Client: The target is a JAB domain-containing protein: MRGSSVSPVLHHPDEVSGDITGGHLESPAVKETIAGLAQRGSWEDLWRVAHSMSREVSVLFDSEGSIWVDVGTAGQVRLAPPQGARIPFRLWVHTHPWDAYWSETDLGTLAAYSRILESALVLGHDHMKRARRLGASDTEALAGDGPLSNWSSEPCLPYGAITGGGGGR
The starting nanobody, numbered sequentially, is: QVQLVESGGGLVQAGGSLRLSCAASGSDSFVDILGWYRQAPGKERELVAAINELIGLTYYADSVKGRFTISRDNAKNTVYLQMNSLKPEDTAVYYCAAGLNMDRFDYWGQGTQVTVSS

Here is the predicted structure of the unmutated complex.
Amino acid sequence: MRGSSVSPVLHHPDEVSGDITGGHLESPAVKETIAGLAQRGSWEDLWRVAHSMSREVSVLFDSEGSIWVDVGTAGQVRLAPPQGARIPFRLWVHTHPWDAYWSETDLGTLAAYSRILESALVLGHDHMKRARRLGASDTEALAGDGPLSNWSSEPCLPYGAITGGGGGR
Amino acid sequence: QVQLVESGGGLVQAGGSLRLSCAASGSDSFVDILGWYRQAPGKERELVAAINELIGLTYYADSVKGRFTISRDNAKNTVYLQMNSLKPEDTAVYYCAAGLNMDRFDYWGQGTQVTVSS
């Protein structure tokens, strides 16, 4: 059976929470809602869905804009490209249980996929981290040599506004 | 900080075409999406089209689907809105906007007037 992408469809919160409470963490309603949140870039809400499931979640955007969703364990989800996903991958998003940082496993993934992955996000409870393939940028790299030298070292990106003169959200 | 400067607005007859440009300068780690909003007098500002640069996906309001096309020239750091088959209902001030995602736009241009006459 060939793999298929997930339709980005936001389902009613009651249906999603009902499936999660019922243990149906890979139902169409759950996975389609995750894809829909990812399509909108609603990263904080995506993290909250994963958190409510007590699972790490992976979302992959392929070269044609198709969205692929994997539900991992409470403490791990891997980038596991399905056979149907088209390279290069535009973005790989995954959630952490709480804090967003590049774990040793995450750095291994960025190194292994440095030729076919263009960007990555790791989501935490109140911020995310991003890595992008370096071009003619003046951004620091994750490492001085090797495959990680192709990836940007970027600051934390809080979901709420950072303002010099006002409140955040 | 990011500055956004729109251009290309003007007066056009119904059925005509117009192309808006938005030149972006500066930088902010919180900018992954660029888009166009519009506001007609007495109405709320509404999203018209957006492009998420990290994902590479585009979004359109239902009222403009099939008529408007958003695009980007990375070399010029410029976002375009090609507006075809214009209707009087498209008359508005068009604003370029930039931010983190569809739920958060922190930077706004000054606006450019588009007027579509019958």
């Amino acid at each position: 059976m060939r793999g298929s992408s997930v339709s980005p469809v936001l389902h009613h919160p009651d249906e999603v929470s009902g499936d999660i409470t019922g243990g149906h963490l890979e139902s169409p309603a759950v996975k389609e809602t995750i894809a829909g949140l990812a399509q909108r870039g609603s990263w904080e809400d995506l993290w909250r869905v994963a958190h409510s499931m007590s699972r790490e979640v992976s979302v992959l955007f392929d070269s044609e804009g198709s969205i692929w969703v994997d539900v991992g364990t409470a403490g791990q989800v891997r980038l596991a490209p399905p056979q149907g996903a088209r390279i290069p991958f535009r973005l790989w998003v995954h959630t952490h249980p709480w804090d967003a940082y590049w774990s040793e496993t995450d750095l291994g993934t960025l190194a292994a996929y440095s030729r076919i992955l263009e960007s990555a996000l790791v989501l935490g409870h109140d911020h995310m981290k991003r890595a992008r393939r370096l071009g003619a940028s003046d951004t620091e790299a994750l490492a001085g040599d090797g495959p990680l030298s192709n990836w940007s070292s970027e600051p934390c990106l809080p979901y709420g506004a950072i303002t010099g003169g006002g409140g955040g959200r | 900080q990011v500055q956004l400067v729109e251009s290309g607005g003007g007066l056009v007859q119904a059925g005509g075409s117009l192309r808006l440009s938005c030149a972006a300068s500066g930088s902010d780690s919180f900018v992954d999406i660029l888009g166009w909003y519009r506001q007609a007098p007495g109405k709320e500002r509404e999203l018209v089209a957006a492009i998420n640069e990290l994902i590479g996906l585009t979004y359109y309001a239902d009222s403009v689907k099939g008529r408007f096309t958003i695009s980007r020239d990375n070399a010029k750091n410029t976002v375009y809105l090609q507006m075809n088959s214009l209707k009087p209902e498209d008359t508005a001030v068009y604003y370029c906007a930039a931010g983190l995602n569809m739920d958060r736009f922190d930077y706004w241009g000054q606006g450019t007037q588009v007027t579509v006459s019958s």

Consultant: All structures and changes in binding here are computed, not measured.

Client: What do the binder substitutions F30W, I55T and M102L do together?

Consultant: F30 in CDR1 rests against the target's L157, P158 and I162, I55 in CDR2 against W43 and F61, and M102 in CDR3 against R40. The mutant ranks about the same, so the start remains the running best. The binder shifts: W30 keeps the same partners, T55 trades W43 for L91, and L102 adds a backbone hydrogen bond with R40. Gains and losses may cancel.

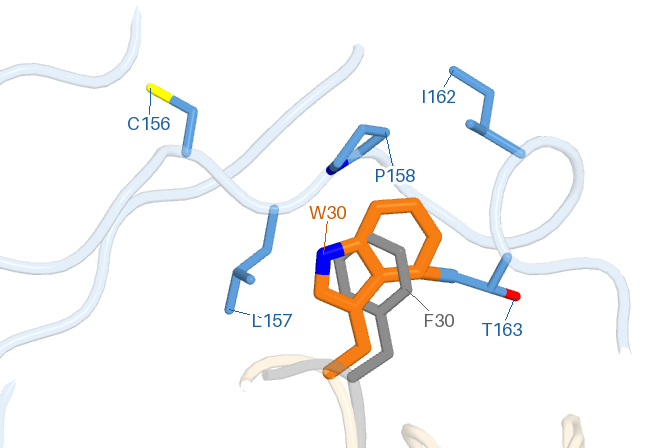
F30W near the target's L157, P158 and I162, with the old side chain gray, the new one orange and target residues blue. In every panel, a dashed line is a polar contact in that particular model; some don't hold up in repeat predictions, and the text doesn't count them.

Client: What about S29K, L54F and D103H?

Consultant: S29's backbone hydrogen-bonds to the target's R130, L54 nestles among L91, L121, R130 and R132, and D103 forms a salt bridge with R40. This mutant ranks far worse, with no reliable placement. Adding a lysine and removing an acid plausibly suits these arginines poorly, though the bulkier F54 could also matter.

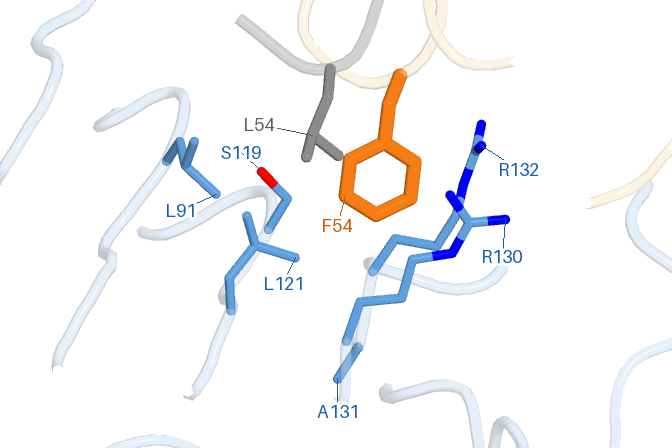
L54F with the target's L91, L121, R130 and R132.

Client: And D32E with Y59W?

Consultant: D32 makes a salt bridge with the target's R130, and Y59 hydrogen-bonds to the backbone of Q39. The pair is predicted to bind more weakly. In a shifted pose, E32 only grazes W43 and W59 only grazes Q39. Both polar links are gone, suggesting that keeping the charge or the aromatic character is not enough when the geometry changes.

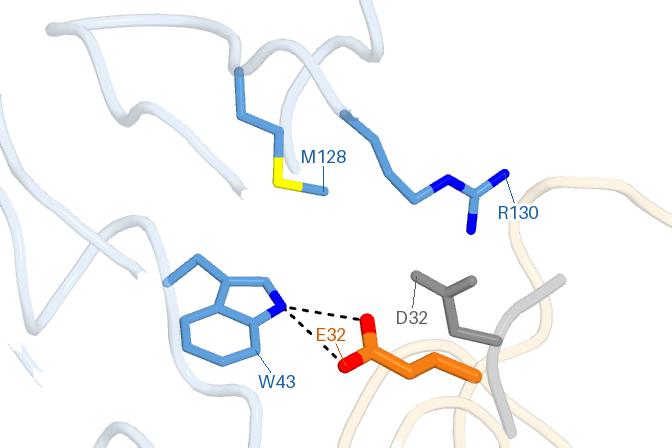
D32E beside the target's W43, M128 and R130.

Client: How does F30W fare with R104D?

Consultant: F30 lies against the target's L157, P158 and I162, while R104 hydrogen-bonds to the backbone of P158, Y159 and G160. The mutant comes out ahead in the prediction and becomes the running best. The binder moves, and W30 now spans L121, M128, R130, L157 and I162, while D104 has no lasting partner. The larger ring probably covers this mostly hydrophobic patch better, and the charge reversal may suit an arginine-rich site, but neither is tested alone.

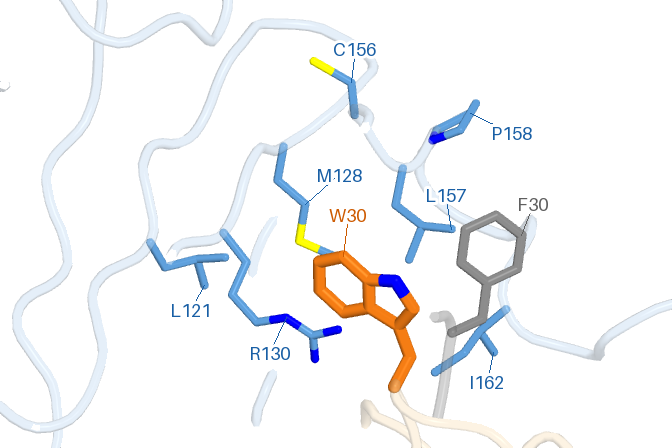
F30W among the target's L121, M128, R130, L157 and I162.

Client: From there, what happens with L54I, G56R and L100Q?

Consultant: L54 now leans on the target's L91, G56 brushes R90, and L100 contacts M128 and I162. This combination outperforms in silico, and all three substitutions join the running best. Q100 hydrogen-bonds to the target's W43 and R56 to the backbone of S63, while I54 makes only glancing contacts. The new hydrogen bonds may outweigh the lost packing and R56's proximity to the similarly charged R90.

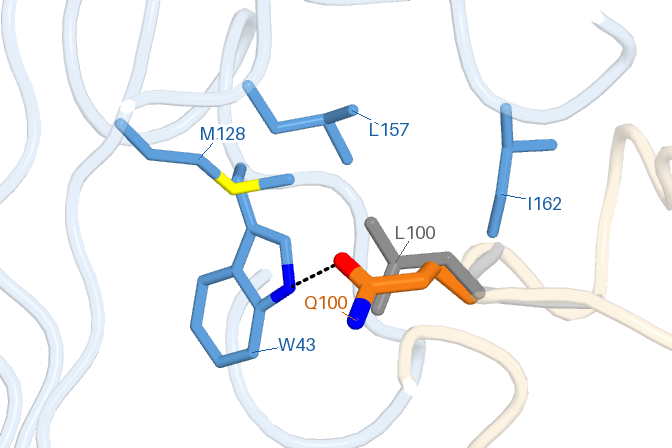
L100Q with the target's W43, M128, L157 and I162.

Client: What do I55T and M102L do on that background?

Consultant: I55 sits against the target's F61 and L91. M102 lies along R40, their backbones hydrogen-bonded. The mutant ranks worse. Both new residues keep those partners, although the binder's N101 swaps its hydrogen bond with the target's S42 for one with G41. The contacts offer no clear explanation.

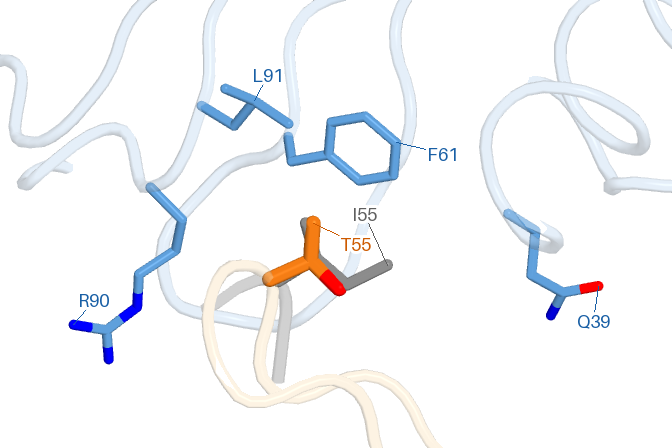
I55T near the target's Q39, F61, R90 and L91.

Client: And L57R with M102P?

Consultant: L57 touches the target's Q39, and M102 has its backbone bond to R40. Predicted binding is far weaker, and no dependable pose emerges. Proline lacks a backbone NH and constrains the loop, so it may disrupt that bond. R57 also brings more positive charge toward an already basic surface.

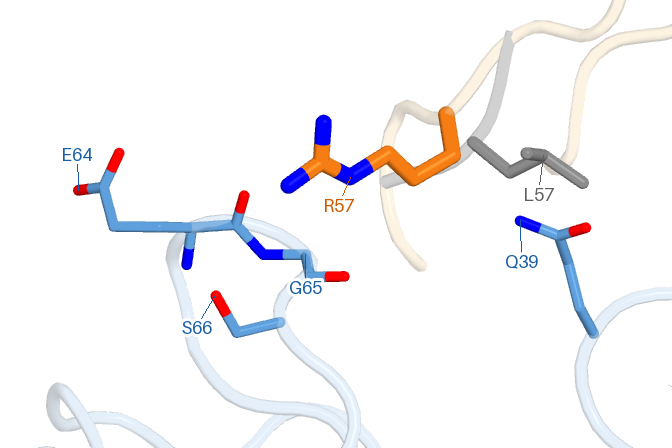
L57R near the target's Q39, E64, G65 and S66, with the mutant overlaid on the earlier design's pose.

Client: How about S29R, W30Y and Y59W?

Consultant: S29 holds the target's R130 through both backbone and side chain, W30 covers the patch around M128, and Y59 skims R40. The mutant falls far behind in the prediction. R29 retains only the backbone bond. Y30 gains a hydrogen bond to P155's backbone but loses L121, M128 and I162, while W59 stays peripheral. Reduced hydrophobic coverage and an arginine facing R130 are both plausible costs.

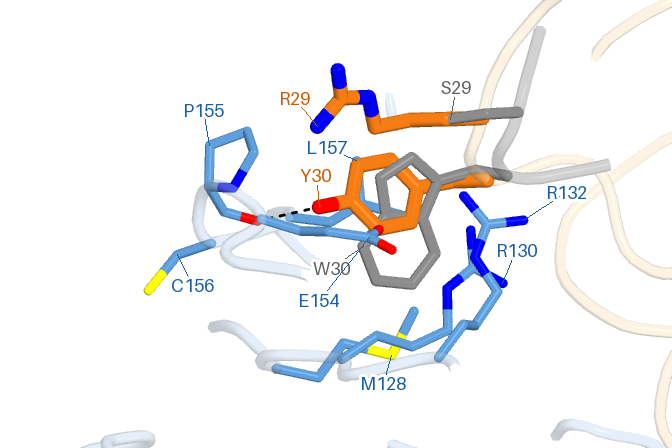
W30Y and S29R with the target's M128, R130, P155 and L157.

Client: What about D28N and I55Y?

Consultant: D28 grazes the target's I162, and I55 contacts F61 and L91. This pair ranks far worse. N28 settles against I162, while Y55 leaves F61 and lies against L91, S119 and L121. The ring may be too large for the spot beside F61, though the lost charge could contribute.

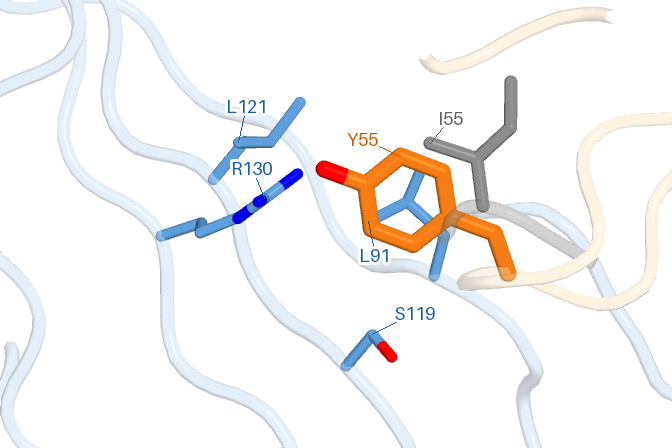
I55Y near the target's L91, S119 and L121, with the old binder overlaid on the new pose.

Client: And D28K with L57H?

Consultant: D28 has just that light touch on the target's I162, and L57 meets Q39. The prediction is essentially unchanged, so the running best stays. K28 finds no steady partner, and H57 still meets Q39. Tolerance of a charge reversal suggests that position 28 matters little, which points toward Y55 as the previous mutant's problem.

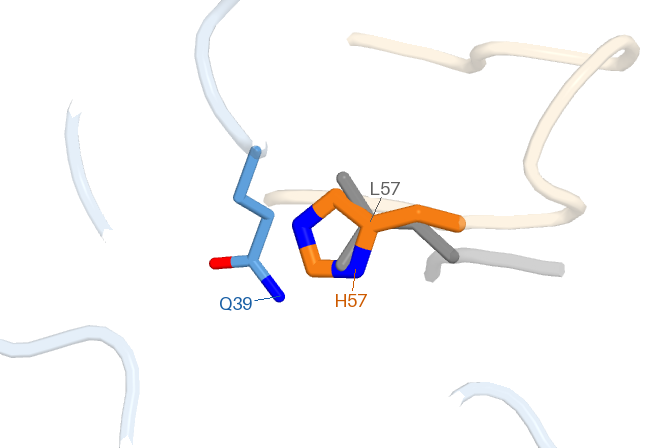
L57H beside the target's Q39.

Client: What comes of S29G, D32N and Y59H?

Consultant: S29 hydrogen-bonds to the target's R130, D32 now forms a salt bridge with R132, and Y59 skims R40. The mutant underperforms badly in silico and has no trustworthy pose. Glycine removes the hydroxyl and asparagine the charge, so CDR1 probably loses its hold on the two arginines. H59's share is unknown.

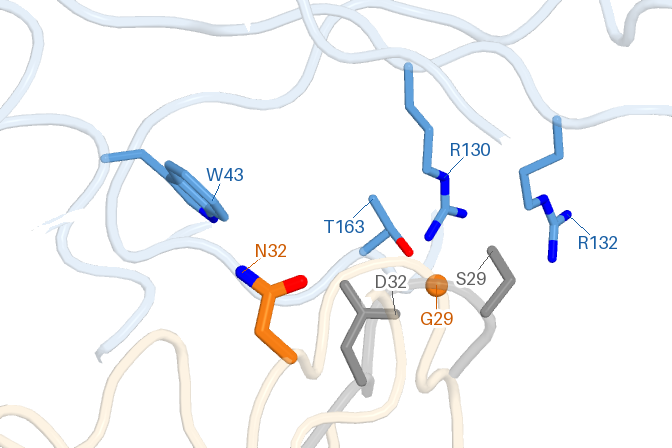
S29G and D32N near the target's R130 and R132.

Client: How does I55T do alongside F105M?

Consultant: I55 rests on the target's F61 and L91, while F105 in CDR3 makes no consistent target contact. The mutant is predicted to bind more tightly and takes over as the running best. T55 keeps both partners, and the binder's L57 moves from Q39 onto F61, G65 and I67. The smaller threonine may make room for it. M105 stays off the target but could influence loop shape. Since I55T lost ground with M102L, its partner substitution seems to matter.

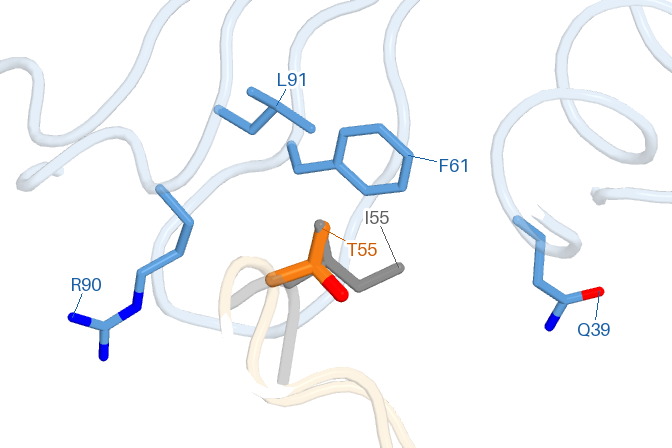
I55T with the target's Q39, F61, R90 and L91.

Client: What about D28N with L57I?

Consultant: D28 brushes the target's I162, and L57 occupies the F61, G65 and I67 patch. The two designs rank about level, and neither substitution is kept. I57 holds the same patch, so either aliphatic shape seems to fit. N28 gains a hydrogen bond to I162's backbone, perhaps offset by the loss of a salt bridge between the binder's R56 and the target's E118.

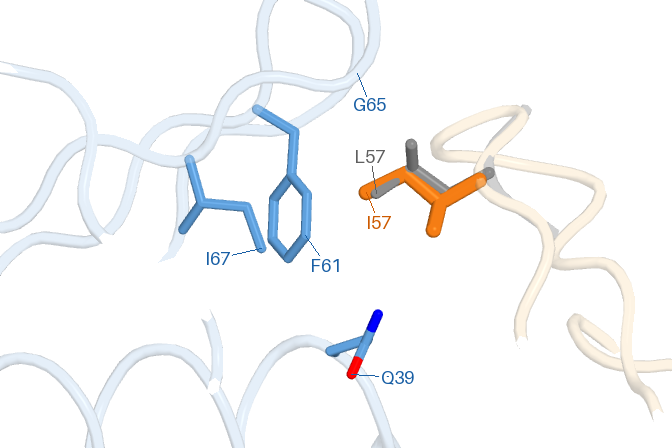
L57I near the target's F61, G65 and I67.

Client: And L34Y, I54L and M102I?

Consultant: L34 has no regular contact with the target, I54 touches L91, and M102 lies along R40. This mutant comes out behind in the prediction. Y34 stays clear of the target, I102 keeps the R40 contacts, and L54 reaches L121, R130 and R132 as well. However, the binder's S29 loses its side-chain bond to R130, and W30 loses L121. L54 may compete with CDR1 for those residues, so broader contact at one position need not help.

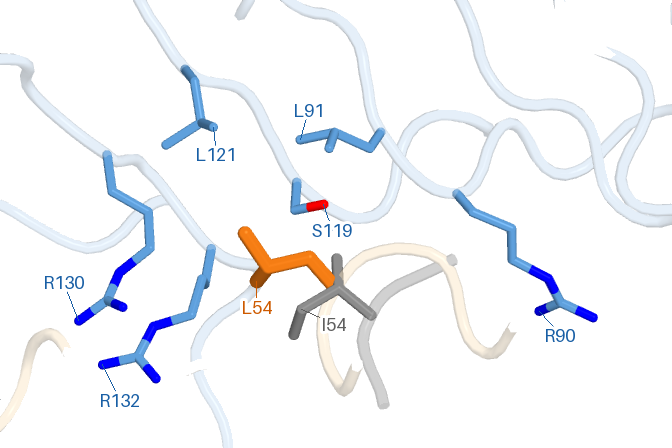
I54L among the target's L91, L121, R130 and R132.

Client: What do I54H and M102Q do?

Consultant: Again, I54 sits on the target's L91 and M102 on R40. The mutant is predicted to bind much more weakly. H54 leaves L91 and hydrogen-bonds to R132, while Q102 preserves the R40 contacts. Both substitutions make a hydrophobic side chain polar, and the new bond may not repay the cost of shedding water.

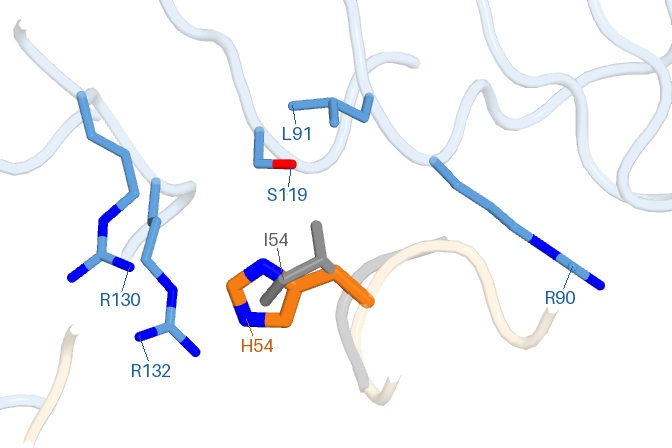
I54H with the target's R90, L91 and R132.

Client: How about L57F and D104E?

Consultant: L57 contacts the target's F61, G65 and I67, and D104 just reaches R169. The pair underperforms in silico. F57 keeps G65 and I67 but trades F61 for Q39, and E104 has no stable partner. The flat ring probably fits beside F61 less well than leucine, though E104 cannot be excluded as a cause.

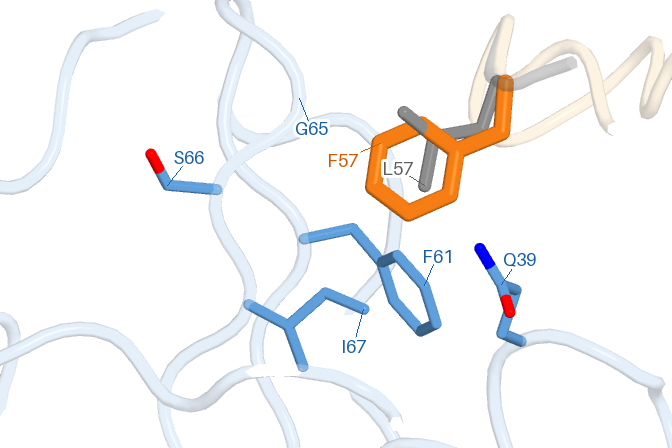
L57F near the target's Q39, F61, G65 and I67.

Client: And V31L, Q100K and N101Q?

Consultant: V31 makes no steady target contact, Q100 now rests against the target's I162, and N101 lies by G41 and hydrogen-bonds to S42. The mutant ranks worse. L31 remains out of contact, K100 reaches W43, M128 and L157, and Q101 bonds to the backbone of W43 and E44. Meanwhile the binder's W30 and D106 both lose I162. The longer side chains may rearrange CDR3 at the expense of existing packing.

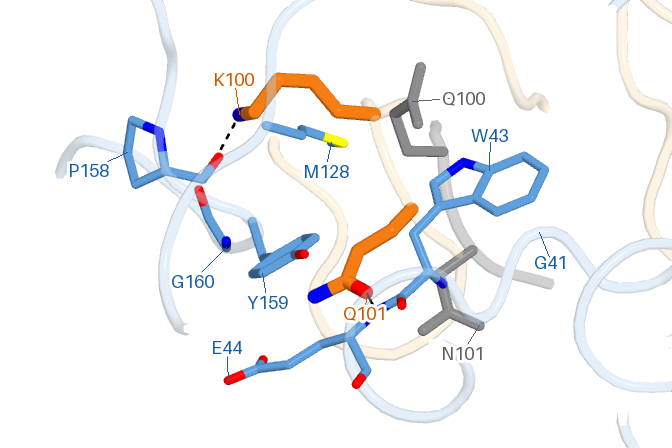
Q100K and N101Q with the target's G41, W43, E44 and M128.

Client: Which design is best overall?

Consultant: The one carrying F30W, L54I, I55T, G56R, L100Q, R104D and F105M. It ranks far better than the start, and its interface is predicted with confidence: QVQLVESGGGLVQAGGSLRLSCAASGSDSWVDILGWYRQAPGKERELVAAINEITRLTYYADSVKGRFTISRDNAKNTVYLQMNSLKPEDTAVYYCAAGQNMDDMDYWGQGTQVTVSS

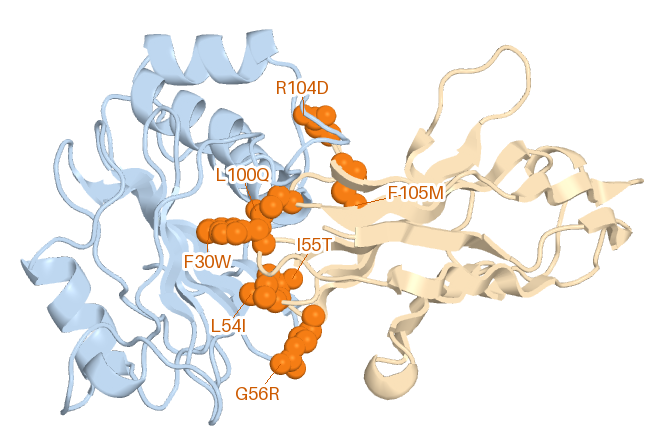
The final complex, with the target pale blue, the binder pale orange and side chains that differ from the start as orange spheres.

Client: So what does this target want from a binder?

Consultant: The predictions favor hydrophobic packing flanked by polar partners for the target's arginines, though the substitutions came in groups and individual roles are inferred. In CDR1, that means a broad W30 over the target's L121, M128, L157 and I162, a small hydroxyl at 29 for R130, and aspartate at 32 for R132.

In CDR2, they favor compact I54 and T55 against the target's L91 and F61, R56 within reach of E118, and leucine or isoleucine at 57 by F61 and I67. In CDR3, they favor N101 bonding to the target's S42, M102 and an acidic D103 holding R40, and Q100, D106 and Y107 around I162.

Binder position 28 looks tolerant. The predictions argue against aromatic rings at 54 and 55, phenylalanine at 57, proline at 102, positive charge at 29, and removing the acids at 32 and 103.